# Supplementary Note: Point mutations in a 70-residue minibinder against a Crinkler effector N-terminal domain

## Target and binding site

The target was a Crinkler effector protein N-terminal domain-containing protein from Glomeraceae, a family of fungi that live in symbiosis with plant roots. The chain used may be one domain of a longer protein.

Target sequence: MSNIAPTGALWCIIRENRSIFKITIGADNDLIDLRNVIKNVKPNYFANVDADELILWRTNVASNILRNKETAIEPYLNEKLEDPADTVGNTFQNVVGNNIRVIVGVPVTDFS

The binder was a 70-residue helical minibinder.

Starting binder sequence: SLFDKLSKKEQIKVLARGTMAFVEKNKGSMSRDDAVDLVEFVYKANPDVFDGNEQAKGQITYAVLRVLDQ

Predicted structure:
Amino acid sequence: MSNIAPTGALWCIIRENRSIFKITIGADNDLIDLRNVIKNVKPNYFANVDADELILWRTNVASNILRNKETAIEPYLNEKLEDPADTVGNTFQNVVGNNIRVIVGVPVTDFS
Amino acid sequence: SLFDKLSKKEQIKVLARGTMAFVEKNKGSMSRDDAVDLVEFVYKANPDVFDGNEQAKGQITYAVLRVLDQ
């Protein structure tokens, strides 16, 4: 196992409500596993969304920036994670501290 | 009332559309925190409609913030 170590805390934020949460996942897990772990940590919020319907973006931003709701989140939605076969270890490098590394969205509801 | 005869899903849509319309009409005088607070108020004022549905609250919050950004 390499010292590229997403074992331990990987900090996530929900795009829609800015809820911040921590997951534990191994470097050898793939992005399918990541989606399943995220859904399992927030099972009530994601109850009606299949894990493969989660939209994930990679980021690296201090949590206090995104905790501030006056900060628009859209500028951080530029590295969508699309290949389910990638590993967590290859996707998230130099994971130290508590920066937000994953933004999680669900398909947008059209209220119109 | 006609509102009470709607499904919860449709009731949520009505409340969401009303909230979005209010934000659109007032967007020159509202901050993003104001819009988030308004959604929280609507959510808490309608517990029978939302029934703890945090995802619906989140979806409405995201929608009103997009209204402000336009």

All structures and all effects on binding described here were computed by prediction models; none was measured in a laboratory.

The site on the target was built mostly from loops. One stretch ran from Val106 to Ser112 and carried the aromatic Phe111. A second covered Lys69 to Ile73 and led into Glu74 on a helix. Arg15, Glu16, Arg18 and Tyr45 completed the surface, which therefore mixed greasy patches with charged side chains and exposed backbone.

In the starting model, binder helix 1 placed Ala16, Arg17 and Met20 against target Phe111. Binder Arg32 and Asp33, at the start of helix 2, lay beside target Lys69 and Glu70. Helix 3 spanned the rest of the site, from Gln55 near target Tyr45 to Tyr62 near target Arg15 and Glu74.

Each mutant below carried one mutation and was compared with the reference, meaning the best design up to that point.

## Mutations in order

### p.Gln55Leu

This mutation replaced a polar residue on binder helix 3. Predicted affinity flag for the mutant: up, by a wide margin. It became the new reference. Gln55 had packed on target Tyr45 and hydrogen-bonded to its backbone. Leu55 gave up that bond but packed on both Tyr45 and Val106. Binder Gln59 also shifted, losing hydrogen bonds to the backbones of Pro107 and Thr109. A plausible reason for the gain is that a nonpolar side chain suited this greasy patch better than an amide.

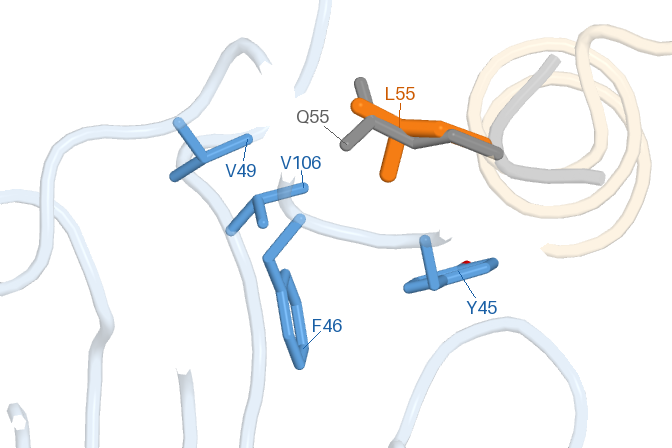
Close-up of p.Gln55Leu with target residues Tyr45, Phe46, Val49 and Val106; the old side chain is gray, the new one orange and the target's residues blue. Each close-up shows one of several predicted models, with close polar atoms joined by dashes; some don't hold up in repeat predictions, and the text doesn't count them.

### p.Arg32Asp

This mutation reversed the charge at the start of binder helix 2. With p.Arg32Asp introduced, the predicted affinity of the binder for the target fell sharply, and the reference was kept. Arg32 had hydrogen-bonded to the backbone of target Lys69 and packed on Glu70 and Ala72, despite lying near the like-charged Arg18. The mutant's interface was not modelled with confidence, so no contacts could be assigned to Asp32. Placing an acid near target Glu70 probably contributed to the loss through repulsion.

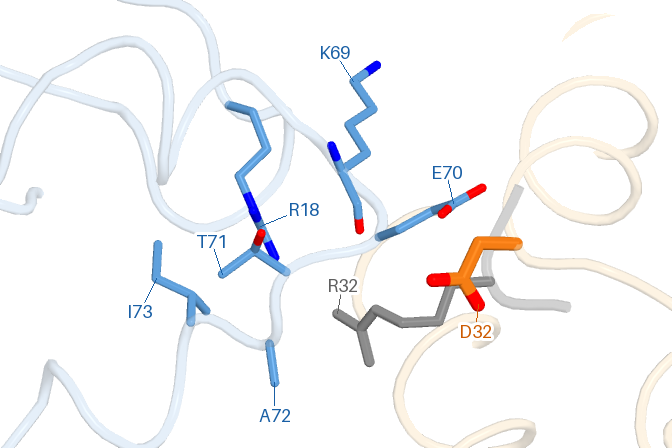
Close-up of p.Arg32Asp with target residues Arg18, Lys69, Glu70, Thr71, Ala72 and Ile73.

### p.Thr19Ala

Residue 19 sat on binder helix 1, with no steady contact to the target. By prediction, p.Thr19Ala likely left complex formation unaffected, and the reference stayed in place. Ala19 made no steady contact either. The one recorded change was elsewhere: binder Gln59 now packed on target Phe111. A small side chain replacing another away from the interface would be expected to matter little.

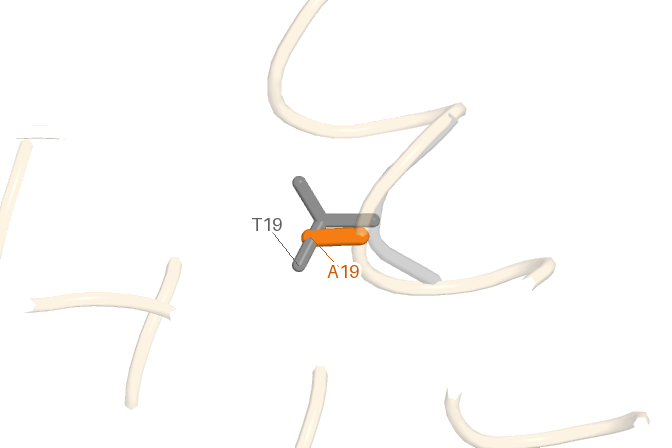
Close-up of p.Thr19Ala, where no target residue is close enough to be drawn.

### p.Asp69Asn

This mutation removed a negative charge near the end of binder helix 3. Predicted verdict for the p.Asp69Asn variant: impaired binder. The reference was unchanged. Asp69 had lain close to target Glu74, a pairing of like charges, whereas Asn69 made only marginal contact with the same residue. Relieving that repulsion might have been expected to help, so the contacts do not explain the result.

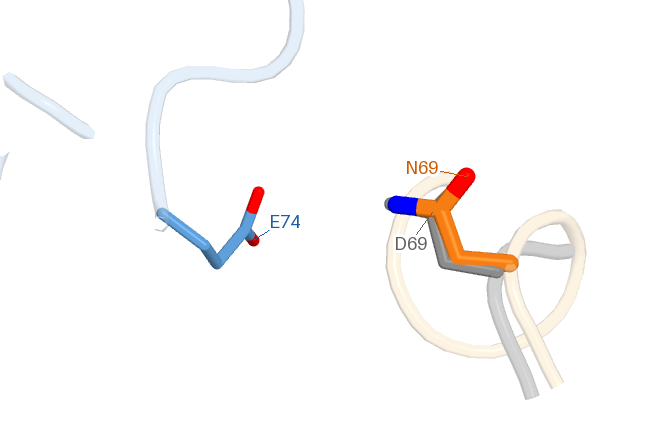
Close-up of p.Asp69Asn with target residue Glu74.

### p.Asp33Ser

This mutation exchanged an acid for a small neutral residue on binder helix 2. The model indicated that p.Asp33Ser probably improves binding, and the mutant became the new reference. Asp33 had packed on target Glu70 and hydrogen-bonded to it through its own backbone, but the two acids were close together. Ser33 kept the backbone bond, formed a further hydrogen bond to Glu70 and packed on Lys69. Removal of the repulsion between the acids is the likeliest reason.

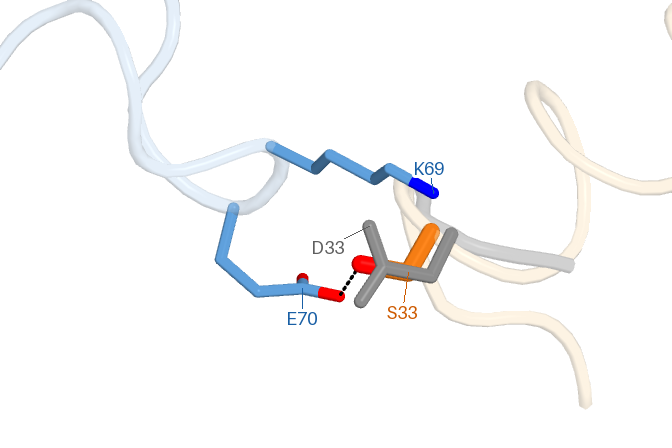
Close-up of p.Asp33Ser with target residues Lys69 and Glu70.

### p.Arg17His

Residue 17 lay on binder helix 1, facing the end of the Val106–Ser112 loop. Predicted affinity flag for this mutant: down. The reference was retained. Arg17 had hydrogen-bonded to the backbone of target Phe111 and packed on Phe111 and Ser112. His17 kept the bond and the Phe111 contact but lost Ser112. Binder Met20 also stopped packing on Phe111, and Gln59 lost its hydrogen bond to Thr109. The shorter side chain may simply have covered less of the loop.

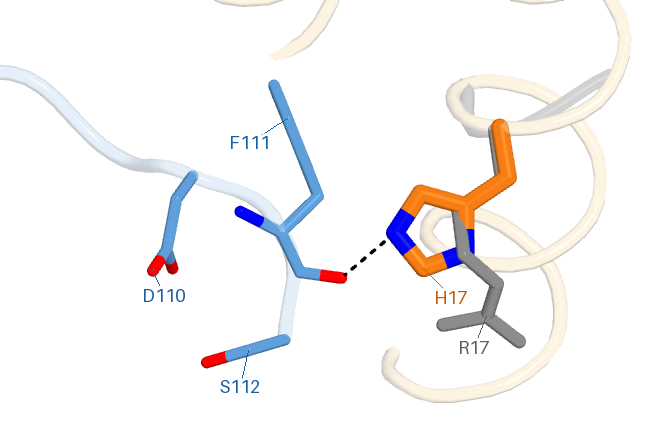
Close-up of p.Arg17His with target residues Asp110, Phe111 and Ser112.

### p.Ser33Leu

This mutation placed a larger, nonpolar residue at the position previously changed from Asp to Ser. With p.Ser33Leu introduced, the predicted affinity of the binder for the target held steady, and the reference was not replaced. Ser33 had packed on target Lys69 and made two hydrogen bonds to Glu70. Leu33 lost both bonds and packed on Glu70 instead, while binder Arg32 gained a hydrogen bond to the Glu70 backbone. The new contacts may have offset the lost ones; Leu, like Ser, brought no negative charge.

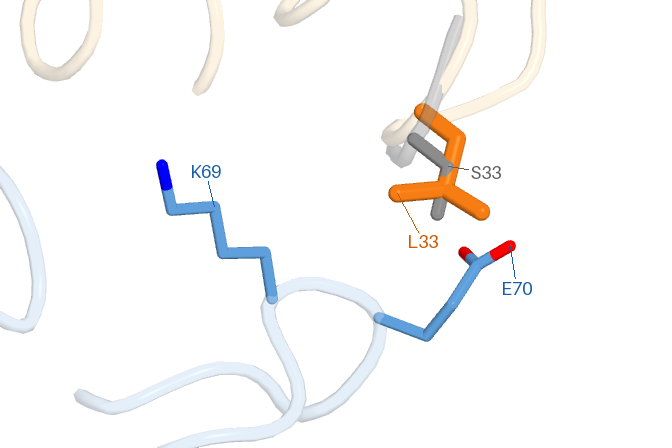
Close-up of p.Ser33Leu with target residues Lys69 and Glu70.

### p.Thr61Gln

This mutation lengthened a polar side chain on binder helix 3. By prediction, p.Thr61Gln likely favors complex formation, and the mutant became the new reference. Thr61 had made only slight contact with target Glu16. Gln61 formed a hydrogen bond to the Glu16 backbone. The longer amide side chain could presumably reach a polar group that Thr could not.

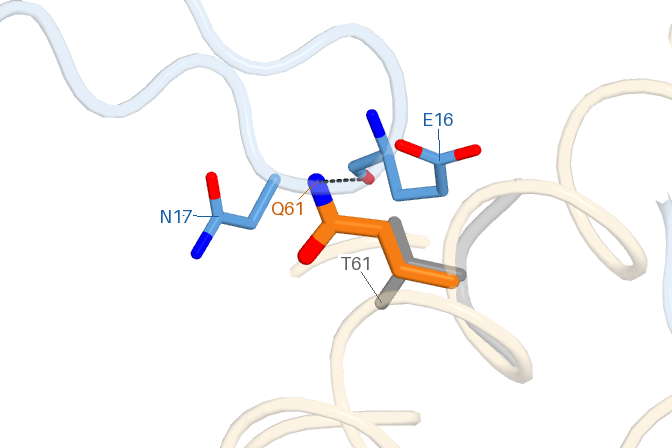
Close-up of p.Thr61Gln with target residues Glu16 and Asn17.

### p.Ile60Val

Residue 60 sat on binder helix 3, against target Phe111. Predicted verdict for the p.Ile60Val variant: equivalent binder. The reference stood. Val60 packed on Phe111 as Ile60 had done, although binder Arg32 lost its hydrogen bond to the Lys69 backbone. Both side chains are nonpolar and similar in size, which probably explains the small effect.

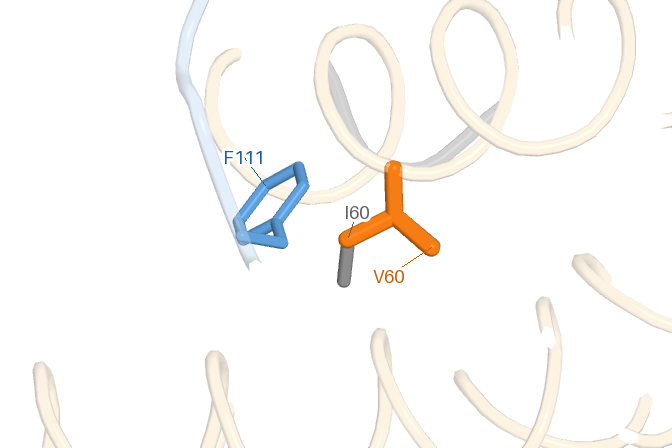
Close-up of p.Ile60Val with target residue Phe111.

### p.Asp51Asn

Residue 51 lay in the loop before binder helix 3, without steady contact to the target. The model indicated that p.Asp51Asn probably makes no difference to binding, and the reference was kept. Asn51 also made no steady contact. Binder Gln61 lost its hydrogen bond to the Glu16 backbone in this model, yet the prediction did not suffer, so that bond alone may not be decisive.

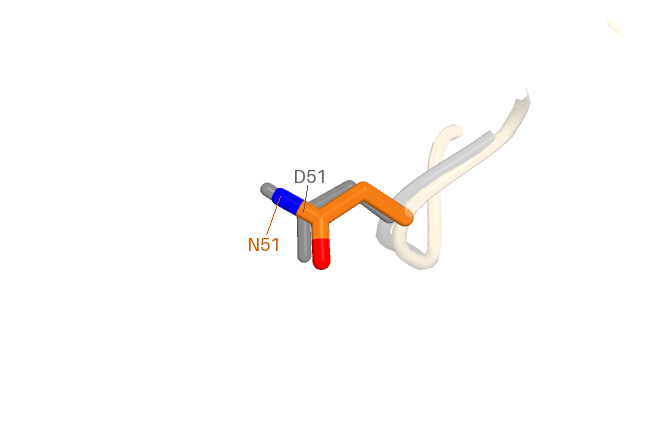
Close-up of p.Asp51Asn, where no target residue is close enough to be drawn.

### p.Glu24Lys

This mutation reversed a charge on binder helix 1, away from the target. Predicted affinity flag for the mutant: flat. The reference was unchanged. Neither Glu24 nor Lys24 made steady contact, and the only recorded loss was the packing of binder Lys13 on target Phe111. Distance from the interface probably accounts for the tolerance.

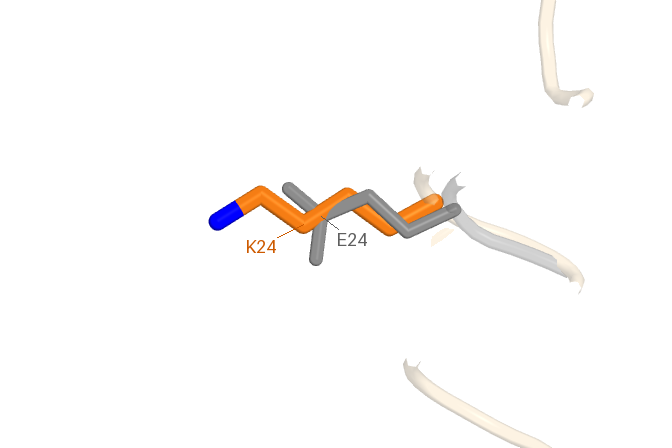
Close-up of p.Glu24Lys, where no target residue is close enough to be drawn.

### p.Gln61Lys

This mutation put a positive charge where Gln61 had been introduced. With p.Gln61Lys in place, the predicted affinity of the binder for the target fell steeply, and the reference was retained. Gln61 had hydrogen-bonded to the backbone of target Glu16; Lys61 made only marginal contact with that residue. Binder Lys13 no longer packed on Phe111, nor Gln59 on Thr109. These losses point the right way but seem too modest to explain so large a drop, particularly as a Lys near an acidic residue might have been expected to fit.

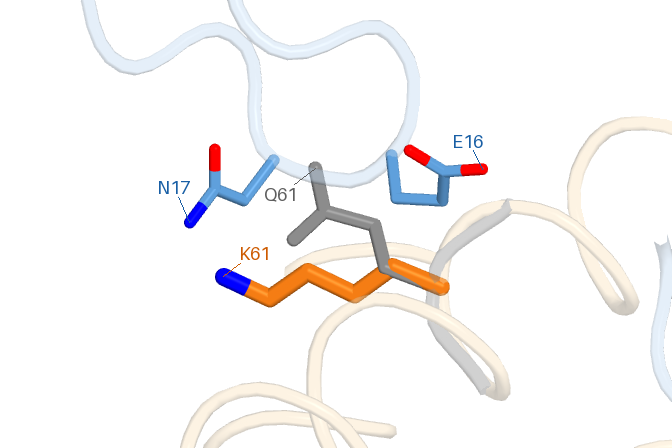
Close-up of p.Gln61Lys with target residues Glu16 and Asn17.

### p.Tyr62Phe

This mutation removed only a hydroxyl group from binder helix 3. By prediction, p.Tyr62Phe likely disfavors complex formation, and the reference stayed in place. Tyr62 had packed on target Arg15 and Glu16 and hydrogen-bonded to Glu74. Phe62 kept the packing but lost the bond. Binder Lys13 also lost its contact with Phe111, as it had in the p.Glu24Lys mutant without apparent cost. The missing hydrogen bond is therefore the likelier reason.

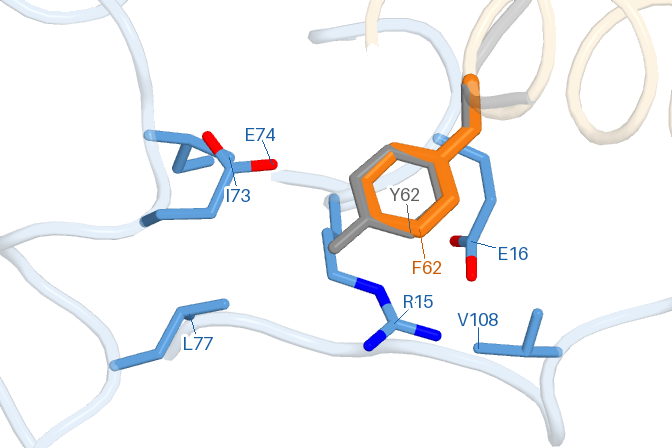
Close-up of p.Tyr62Phe with target residues Arg15, Glu16, Ile73, Glu74, Leu77 and Val108.

### p.Ile60Leu

This mutation tried a second nonpolar replacement at position 60. Predicted verdict for the p.Ile60Leu variant: equivalent binder. The reference was not replaced. Leu60 still packed on target Phe111. Binder Gln59 lost its hydrogen bond to Thr109 and its packing on Phe111, while Arg32 gained packing on Lys69. As with Val, a nonpolar side chain of similar size seemed sufficient here.

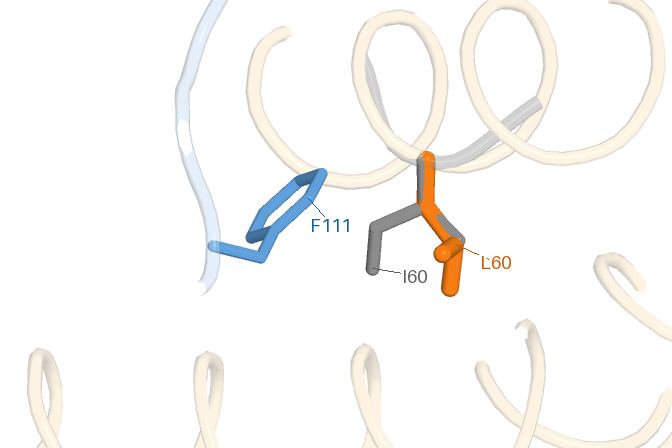
Close-up of p.Ile60Leu with target residue Phe111.

### p.Leu55Asp

This mutation introduced an acid at the position earlier changed from Gln to Leu. The model indicated that p.Leu55Asp probably impairs binding, and severely; the reference was kept. Leu55 had packed on target Tyr45 and Val106, whereas Asp55 scarcely met either. Binder Tyr62 also lost its hydrogen bond to Glu74, though Gln59 gained one to the Thr109 backbone. A charged side chain was probably a poor match for this nonpolar patch.

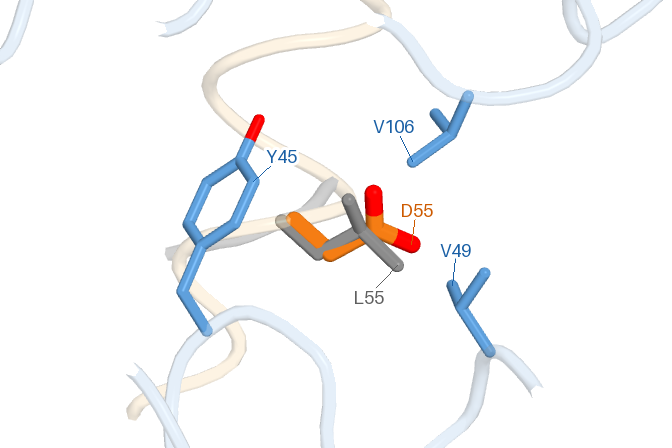
Close-up of p.Leu55Asp with target residues Tyr45, Val49 and Val106.

### p.Tyr43Leu

Residue 43 lay on binder helix 2, with no steady contact to the target. Predicted affinity flag for the mutant: down. The reference was unchanged. Leu43 made no steady contact either, but binder residues 32 and 33 both lost their backbone hydrogen bonds to target Glu70. New contacts included a hydrogen bond from Gln61 to Lys69. Any effect was presumably indirect, perhaps through a shift of helix 2, and the contacts do not settle the cause.

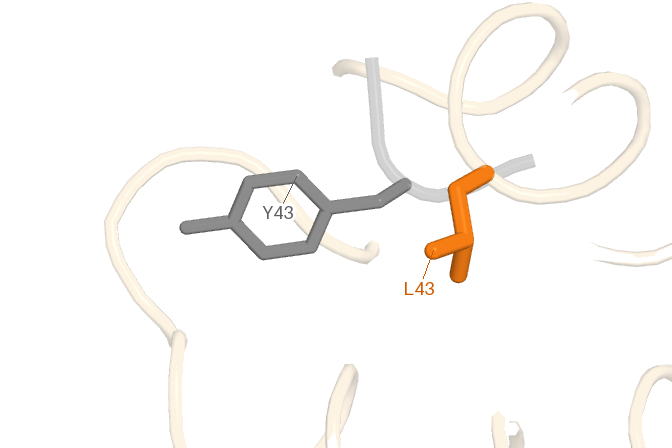
Close-up of p.Tyr43Leu, where no target residue is close enough to be drawn.

## Final design

The best design overall carried p.Gln55Leu, p.Asp33Ser and p.Thr61Gln. It was predicted to bind far better than the starting binder, with a confidently modelled interface.

Final binder sequence: SLFDKLSKKEQIKVLARGTMAFVEKNKGSMSRSDAVDLVEFVYKANPDVFDGNELAKGQIQYAVLRVLDQ

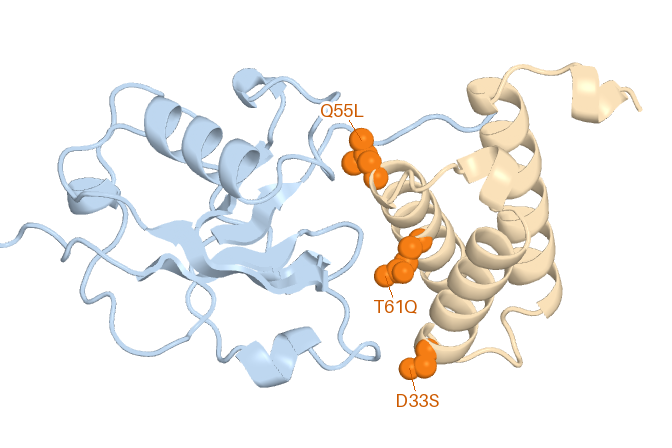
The whole final complex, with the target in pale blue, the binder in pale orange and the side chains that differ from the start as orange spheres.

## What this target wants from a binder

The predictions favored a nonpolar side chain at binder position 55, facing target Tyr45 and Val106: Leu surpassed Gln, and Asp was strongly disfavored. Position 60, against target Phe111, also carried a nonpolar residue, and Ile, Val and Leu served about equally well.

Around target Glu70, the predictions favored avoiding extra negative charge. Arg32 was strongly preferred to Asp. At position 33, Ser improved on Asp and Leu matched Ser, so losing the acid may have mattered more than the particular contacts Ser gained. This was not a rule for every acidic pair, since Asp69 near target Glu74 was preferred to Asn for reasons that remain unclear.

Polar side chains were favored where they could reach specific partners. Tyr62 appeared to need its hydroxyl for Glu74, and Arg17 suited the Phe111–Ser112 loop better than His. At position 61, Gln was preferred to Thr and strongly to Lys, although its hydrogen bond to Glu16 could disappear without a predicted penalty.

Away from the contacts, the single changes tried at positions 19, 24 and 51 were tolerated. Tyr43 was the exception: it was better left alone, even though it did not steadily touch the target.